Changing an antibody Fv against the TY-Chap N-terminal domain-containing protein

The target is the TY-Chap N-terminal domain-containing protein from Nocardia nova.

Target sequence: MDEVVALVRRTLAATTGDGDDVAVLTAGAGFVQWLGYPDAVQIEITHPALAQRKSWWRRSSPPNPLREAKIAALTDLGFTQGPVNYGREISTTELDWDQIAAIIASVLDRVLDVRDADSISIETF

Starting Fv, numbered sequentially along each chain: VH: DVQLQESGPSLVKPSQTLSLTCSVTGDSVTSQYWSWIRKFPGNRLEYMGYVLTNGKTSYNPSLKSRISITRDTSKNQYYLDLNSVTTEDTATYYCANLAKGYWGQGTLVTVSA VL: DIVLTQSPATLSVTPGNSVSLSCRASQSISFLFHWYQQKSHESPRLLIKAVSRLVSGIPSRFSGSGSGTDFTLSINSVETEDFGMYFCQQYSNGQYTFGGGTKLEIK

All structures and binding changes here are computed predictions, not measurements.

The first variant pairs H:Thr53Ile on the heavy chain with L:Ser30Gly on the light chain. The original threonine hydrogen-bonds to target Ser121, and the serine to target Glu44. With both changes in place, the binder is predicted to underperform the parent sequence, and it cannot be placed reliably on the target. Losing the hydroxyls is a plausible cause, but either change could be responsible.

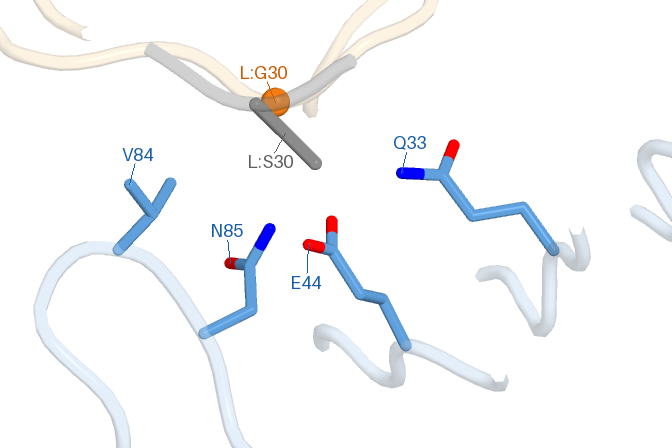
L:Ser30Gly near target Gln33, Glu44, Val84 and Asn85, with the old side chain in gray, the new in orange and the target in blue. Dashes in these pictures mark polar contacts in a single prediction; the text counts only contacts that most of the models share.

H:Asn97His alters a CDR-H3 residue with no consistent target contact. Here, predicted binding stays about where it was. The histidine only grazes target Thr124 and Phe125, probably too lightly to matter, and the parent stands.

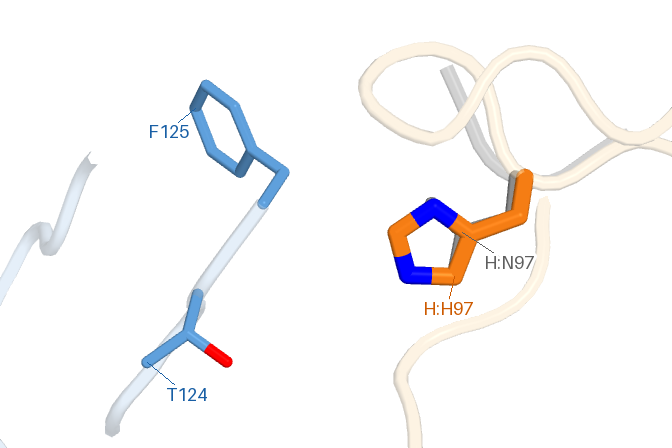
H:Asn97His near target Thr124 and Phe125, with the old binder laid onto the new pose.

L:Ala50Phe enlarges a CDR-L2 residue that just brushes target Val22 and Leu35. This variant is predicted to be a weaker binder than the parent sequence. There is no dependable pose to inspect, though a ring may simply not fit where the methyl group sits.

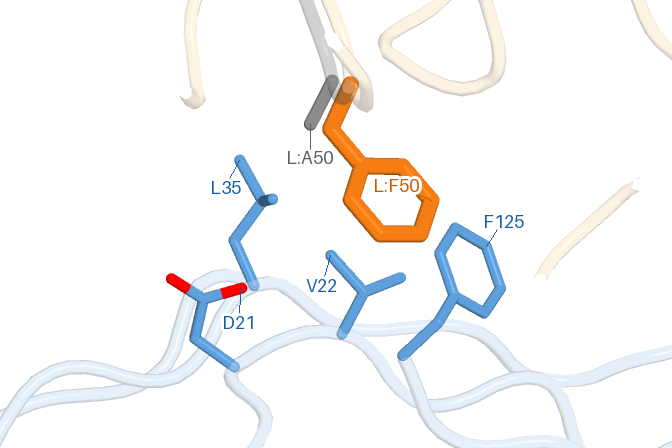
L:Ala50Phe laid onto the earlier design's pose, near target Asp21, Val22, Leu35 and Phe125.

L:Phe31Asp replaces a CDR-L1 ring that lies against target Gln33, Trp34, Leu35 and Glu44. Against the parent sequence, the variant loses on predicted affinity, and its placement is uncertain. Aspartate likely gives up the ring's broad packing while bringing a negative charge close to target Glu44.

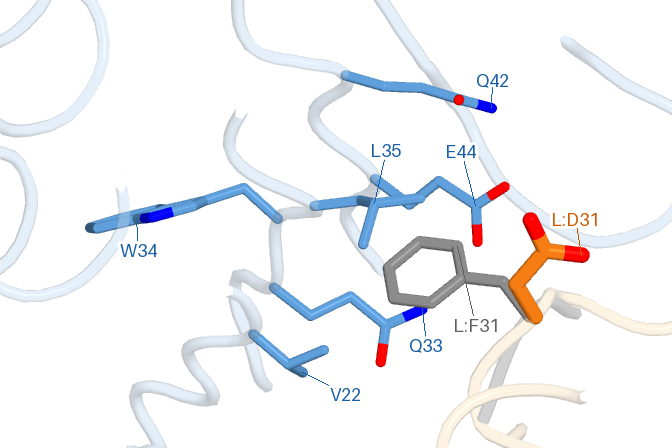
L:Phe31Asp among target Val22, Gln33, Trp34, Leu35, Gln42 and Glu44.

H:Lys100Gly removes a CDR-H3 side chain from a residue that forms a salt bridge with target Asp20 and hydrogen-bonds to the backbone of target Thr124. The change is a setback for predicted binding, with no trustworthy pose. Glycine cannot replace the charge pairing, which probably helps anchor this loop.

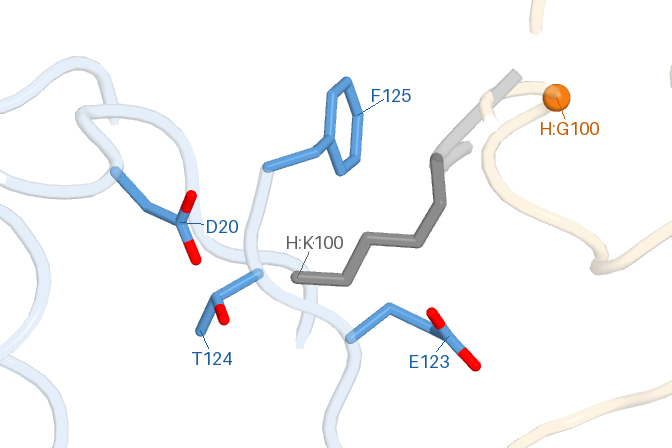
H:Lys100Gly laid onto the earlier design's pose, near target Asp20, Glu123, Thr124 and Phe125.

H:Ser58Phe in CDR-H2 comes together with L:Tyr96Asp in CDR-L3. Neither original residue has a steady contact with the target. With the pair in place, the binder is predicted to outperform the parent sequence, and it becomes the new parent. H:Phe58 now rests on target Thr26 and Phe31, while L:Asp96 still has no regular partner. The added nonpolar packing is an appealing explanation, but no variant separates the two changes.

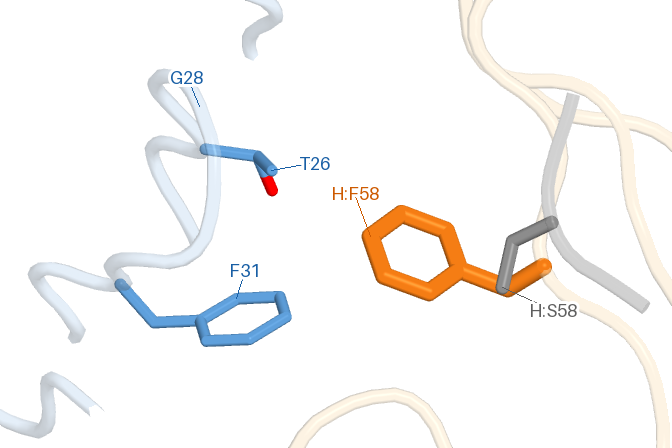
H:Ser58Phe beside target Thr26, Gly28 and Phe31.

L:Tyr91Phe takes the hydroxyl off a CDR-L3 ring that lightly touches target Val24 and Phe31. Predicted binding gets much better, and the change is carried forward. The ring now packs against target Phe31, and H:Tyr33 gains a hydrogen bond to target Thr26. Burying a hydroxyl without a partner is costly, so removing it may let the ring settle into this nonpolar patch.

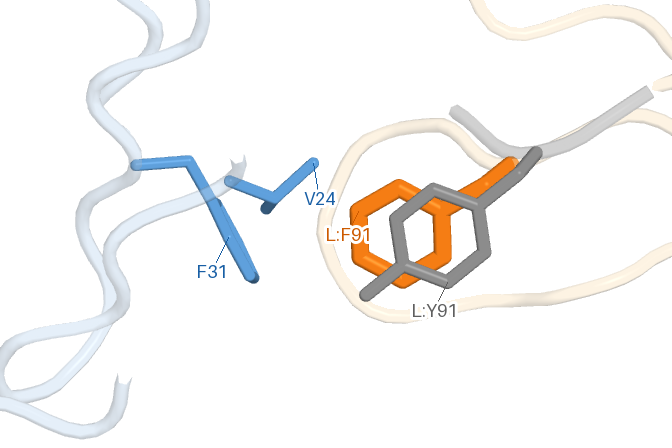
L:Tyr91Phe beside target Val24 and Phe31.

H:Tyr33Gln changes that CDR-H1 tyrosine, which also leans on target Ser121 and Glu123. The variant is predicted to be a stronger binder than the parent sequence and takes its place. Glutamine trades the bond to target Thr26 for one to Ser121 and keeps the packing on Glu123. Across the interface, L:Arg53 picks up contact with target Tyr37. A shorter polar side chain seems to suit this polar stretch of strand.

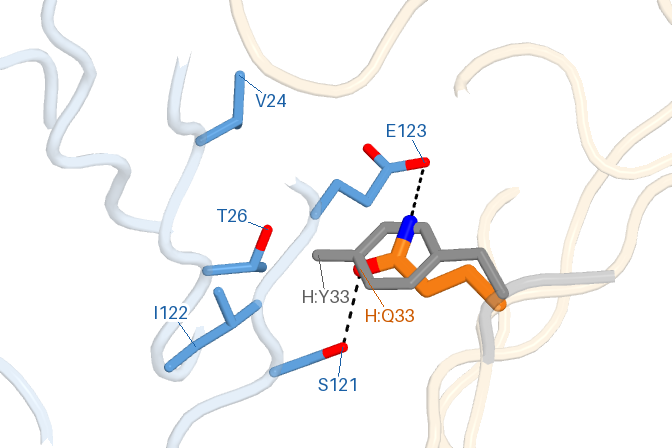
H:Tyr33Gln among target Val24, Thr26, Ser121, Ile122 and Glu123.

L:Gly94Gln adds a side chain in CDR-L3 where glycine only skims target Phe31. Against the parent sequence, it loses heavily on predicted affinity. The glutamine makes glancing contact with target Thr26, Ala29 and Phe31. L:Phe91 gains packing on target Phe125, but H:Gln33 and H:Leu52 lose their contacts with target Ser121, and H:Phe58 comes off target Thr26. An amide may sit poorly beside this aromatic patch and unsettle the heavy chain.

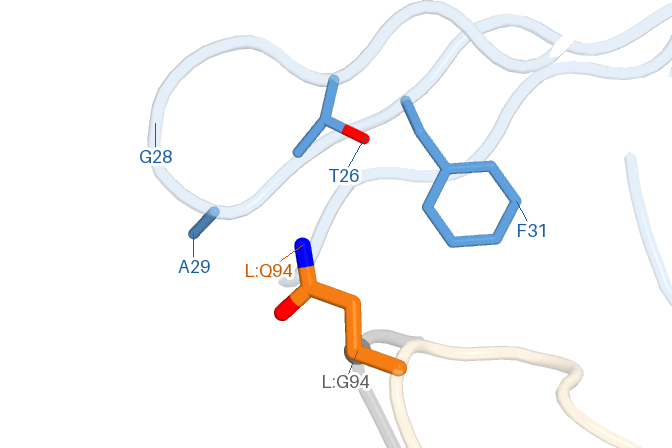
L:Gly94Gln near target Thr26, Gly28, Ala29 and Phe31.

H:Leu98Phe alters a CDR-H3 residue that does not regularly meet the target. Introduced into this binder, it is a setback for predicted binding. The ring finds no partner either, and the bond from H:Gln33 to target Ser121 disappears. The effect may be indirect, through loop shape, but the contacts do not settle it.

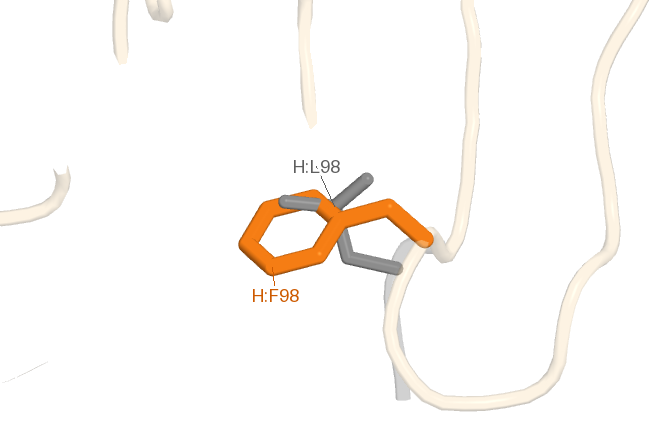
H:Leu98Phe, with no target residue close enough to draw.

H:Gln32Asp puts a negative charge in CDR-H1, at a position with no stable target contact. With it in place, the binder is predicted to fall far short of the parent sequence. The aspartate stays off the target, yet H:Gln33 loses its bond to target Ser121 and H:Lys100 its salt bridge to target Asp20. The charge may be unwelcome near an acidic surface, or it may disturb the neighboring loops.

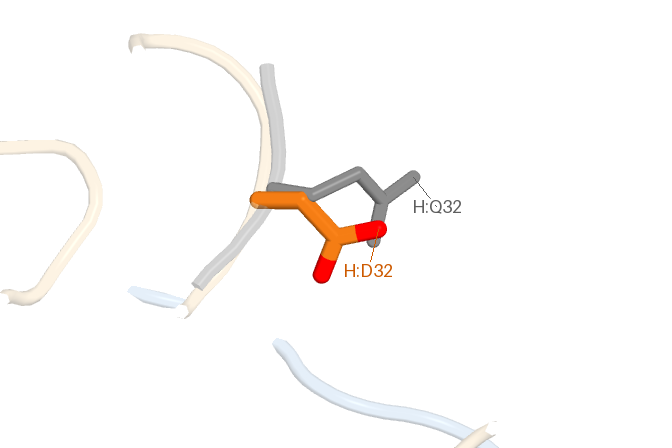
H:Gln32Asp, with no target residue within drawing range.

H:Gln33His swaps the glutamine that bonds to target Ser121 and packs on target Glu123. Predicted binding is about unchanged, so glutamine stays. Histidine reproduces both contacts, although L:Arg53 no longer packs on target Tyr37. Either mid-sized hydrogen-bonding side chain appears able to do this job.

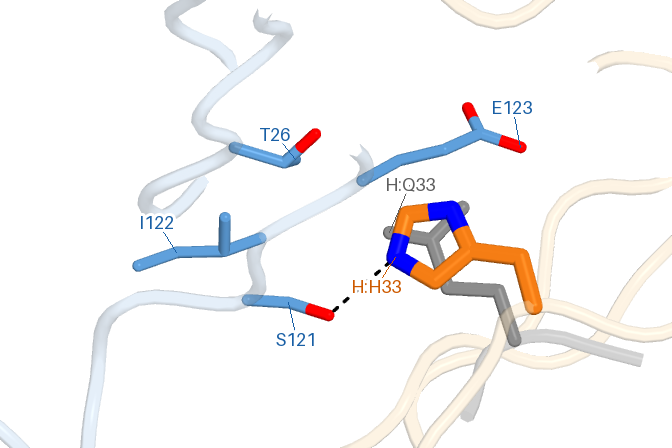
H:Gln33His near target Thr26, Ser121, Ile122 and Glu123.

H:Lys100Gly is now tried in the current parent, where the lysine pairs with target Asp20 and hydrogen-bonds to target Thr124, backbone included. The variant is predicted to be a much weaker binder than the parent sequence. Glycine holds no steady contact, H:Phe58 leaves target Thr26 and Phe31, and L:Ser30 leaves target Val84. New hydrogen bonds, from the H:Ala99 backbone to target Glu123 and from L:Ser30 to target Gln33, evidently do not compensate. Losses this widespread suggest that the lysine helps position the whole Fv.

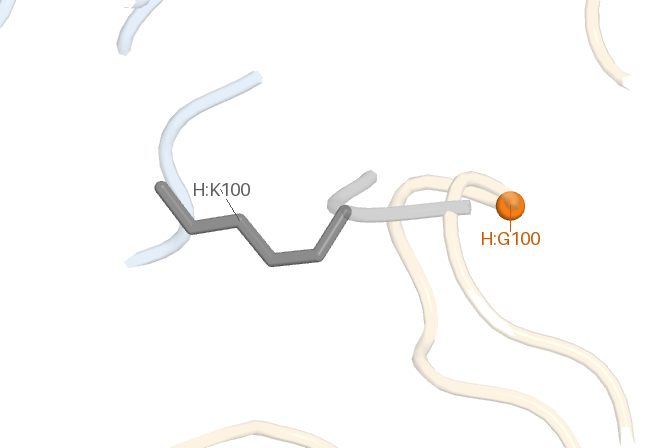
H:Lys100Gly, with the old binder laid onto the new pose and no target residue close enough to draw.

H:Ala99Gly removes a CDR-H3 methyl group that sits against target Glu123 and Phe125. Against the parent sequence, the variant roughly ties on predicted affinity and is not kept. A backbone hydrogen bond to target Glu123 replaces the packing, perhaps an even trade. H:Gln33 loses its bond to target Ser121 here too, so that loss alone is unlikely to explain the earlier setbacks.

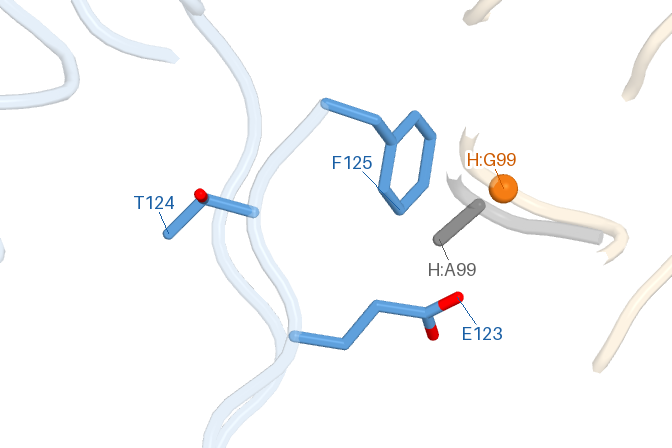
H:Ala99Gly beside target Glu123, Thr124 and Phe125.

L:Gly94Met revisits the glycine at the edge of target Phe31. It is an essentially neutral change for predicted binding, and the parent stands. Methionine packs on that ring. The heavy chain gains polar contacts with target Glu123 and the Ser119 backbone, while L:Lys49 and L:Arg53 lose some of their hold on target Phe125, Asp21 and Leu35. Since methionine is about as large as glutamine, polarity seems a likelier reason than size for glutamine's result.

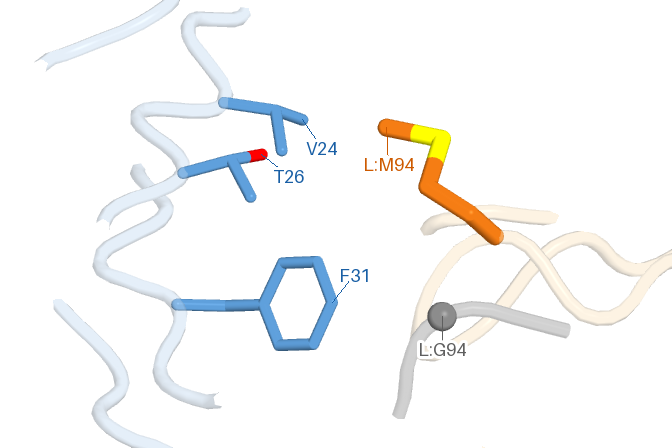
L:Gly94Met near target Val24, Thr26 and Phe31.

L:Ile29Phe enlarges a CDR-L1 residue that hardly reaches target Val84. With this change, the binder is predicted to underperform the parent sequence. The ring gets no better purchase on that valine. L:Ser30 gives up packing on target Val84 for a bond to target Gln33, H:Asn54 bonds to the target Ser119 backbone, and L:Arg53 slips off target Tyr37. The extra bulk may reshape the loop without adding useful surface.

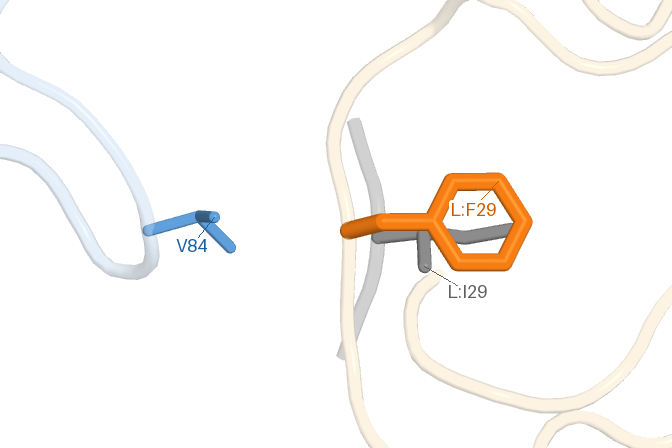
L:Ile29Phe near target Val84.

H:Ala99Val puts a branched side chain where alanine meets target Glu123 and Phe125. Predicted binding stays about level, and alanine is retained. Valine packs on the same residues, while H:Gln33 loses its bond to target Ser121 and L:Arg53 its contacts with target Leu35 and the Gly36 backbone. This position seems to tolerate small side chains without rewarding any particular one.

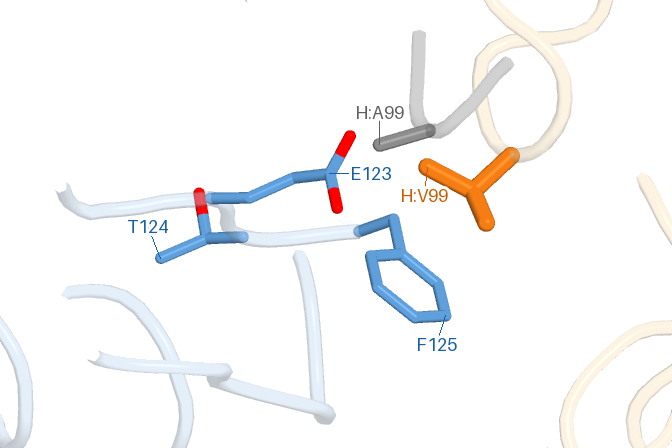
H:Ala99Val beside target Glu123, Thr124 and Phe125.

The best design overall carries H:Tyr33Gln, H:Ser58Phe, L:Tyr91Phe and L:Tyr96Asp. It is predicted to bind far better than the starting Fv, with a confidently modelled interface.

Final sequence: VH: DVQLQESGPSLVKPSQTLSLTCSVTGDSVTSQQWSWIRKFPGNRLEYMGYVLTNGKTFYNPSLKSRISITRDTSKNQYYLDLNSVTTEDTATYYCANLAKGYWGQGTLVTVSA VL: DIVLTQSPATLSVTPGNSVSLSCRASQSISFLFHWYQQKSHESPRLLIKAVSRLVSGIPSRFSGSGSGTDFTLSINSVETEDFGMYFCQQFSNGQDTFGGGTKLEIK

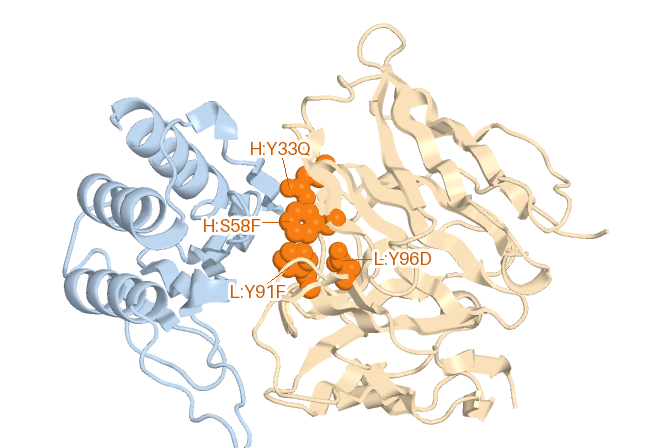
The whole final complex, with the target in pale blue, the binder in pale orange and side chains that differ from the start as orange spheres.

For this target, the predictions favor nonpolar rings on the exposed patches and positive charges opposite the aspartates. L:Phe31 covers target Gln33 through Leu35, and L:Phe91, clearly preferred over tyrosine, meets target Phe31. H:Phe58 joins it there, though that change was only tested alongside L:Asp96. H:Lys100, facing target Asp20, is the best-supported charged anchor. L:Lys49 and L:Arg53 pair with target Asp21, and L:Lys49 and L:His34 pack on target Phe125, but these were never varied.

Opposite target Ser121 and Glu123, the predictions favor glutamine or histidine at H:33, while glycine, alanine and valine all serve at H:99. They argue against aspartate at L:31 or H:32, glutamine at L:94, glycine at H:100, removing the H:Thr53 and L:Ser30 hydroxyls together, and phenylalanine at L:29, L:50 or H:98.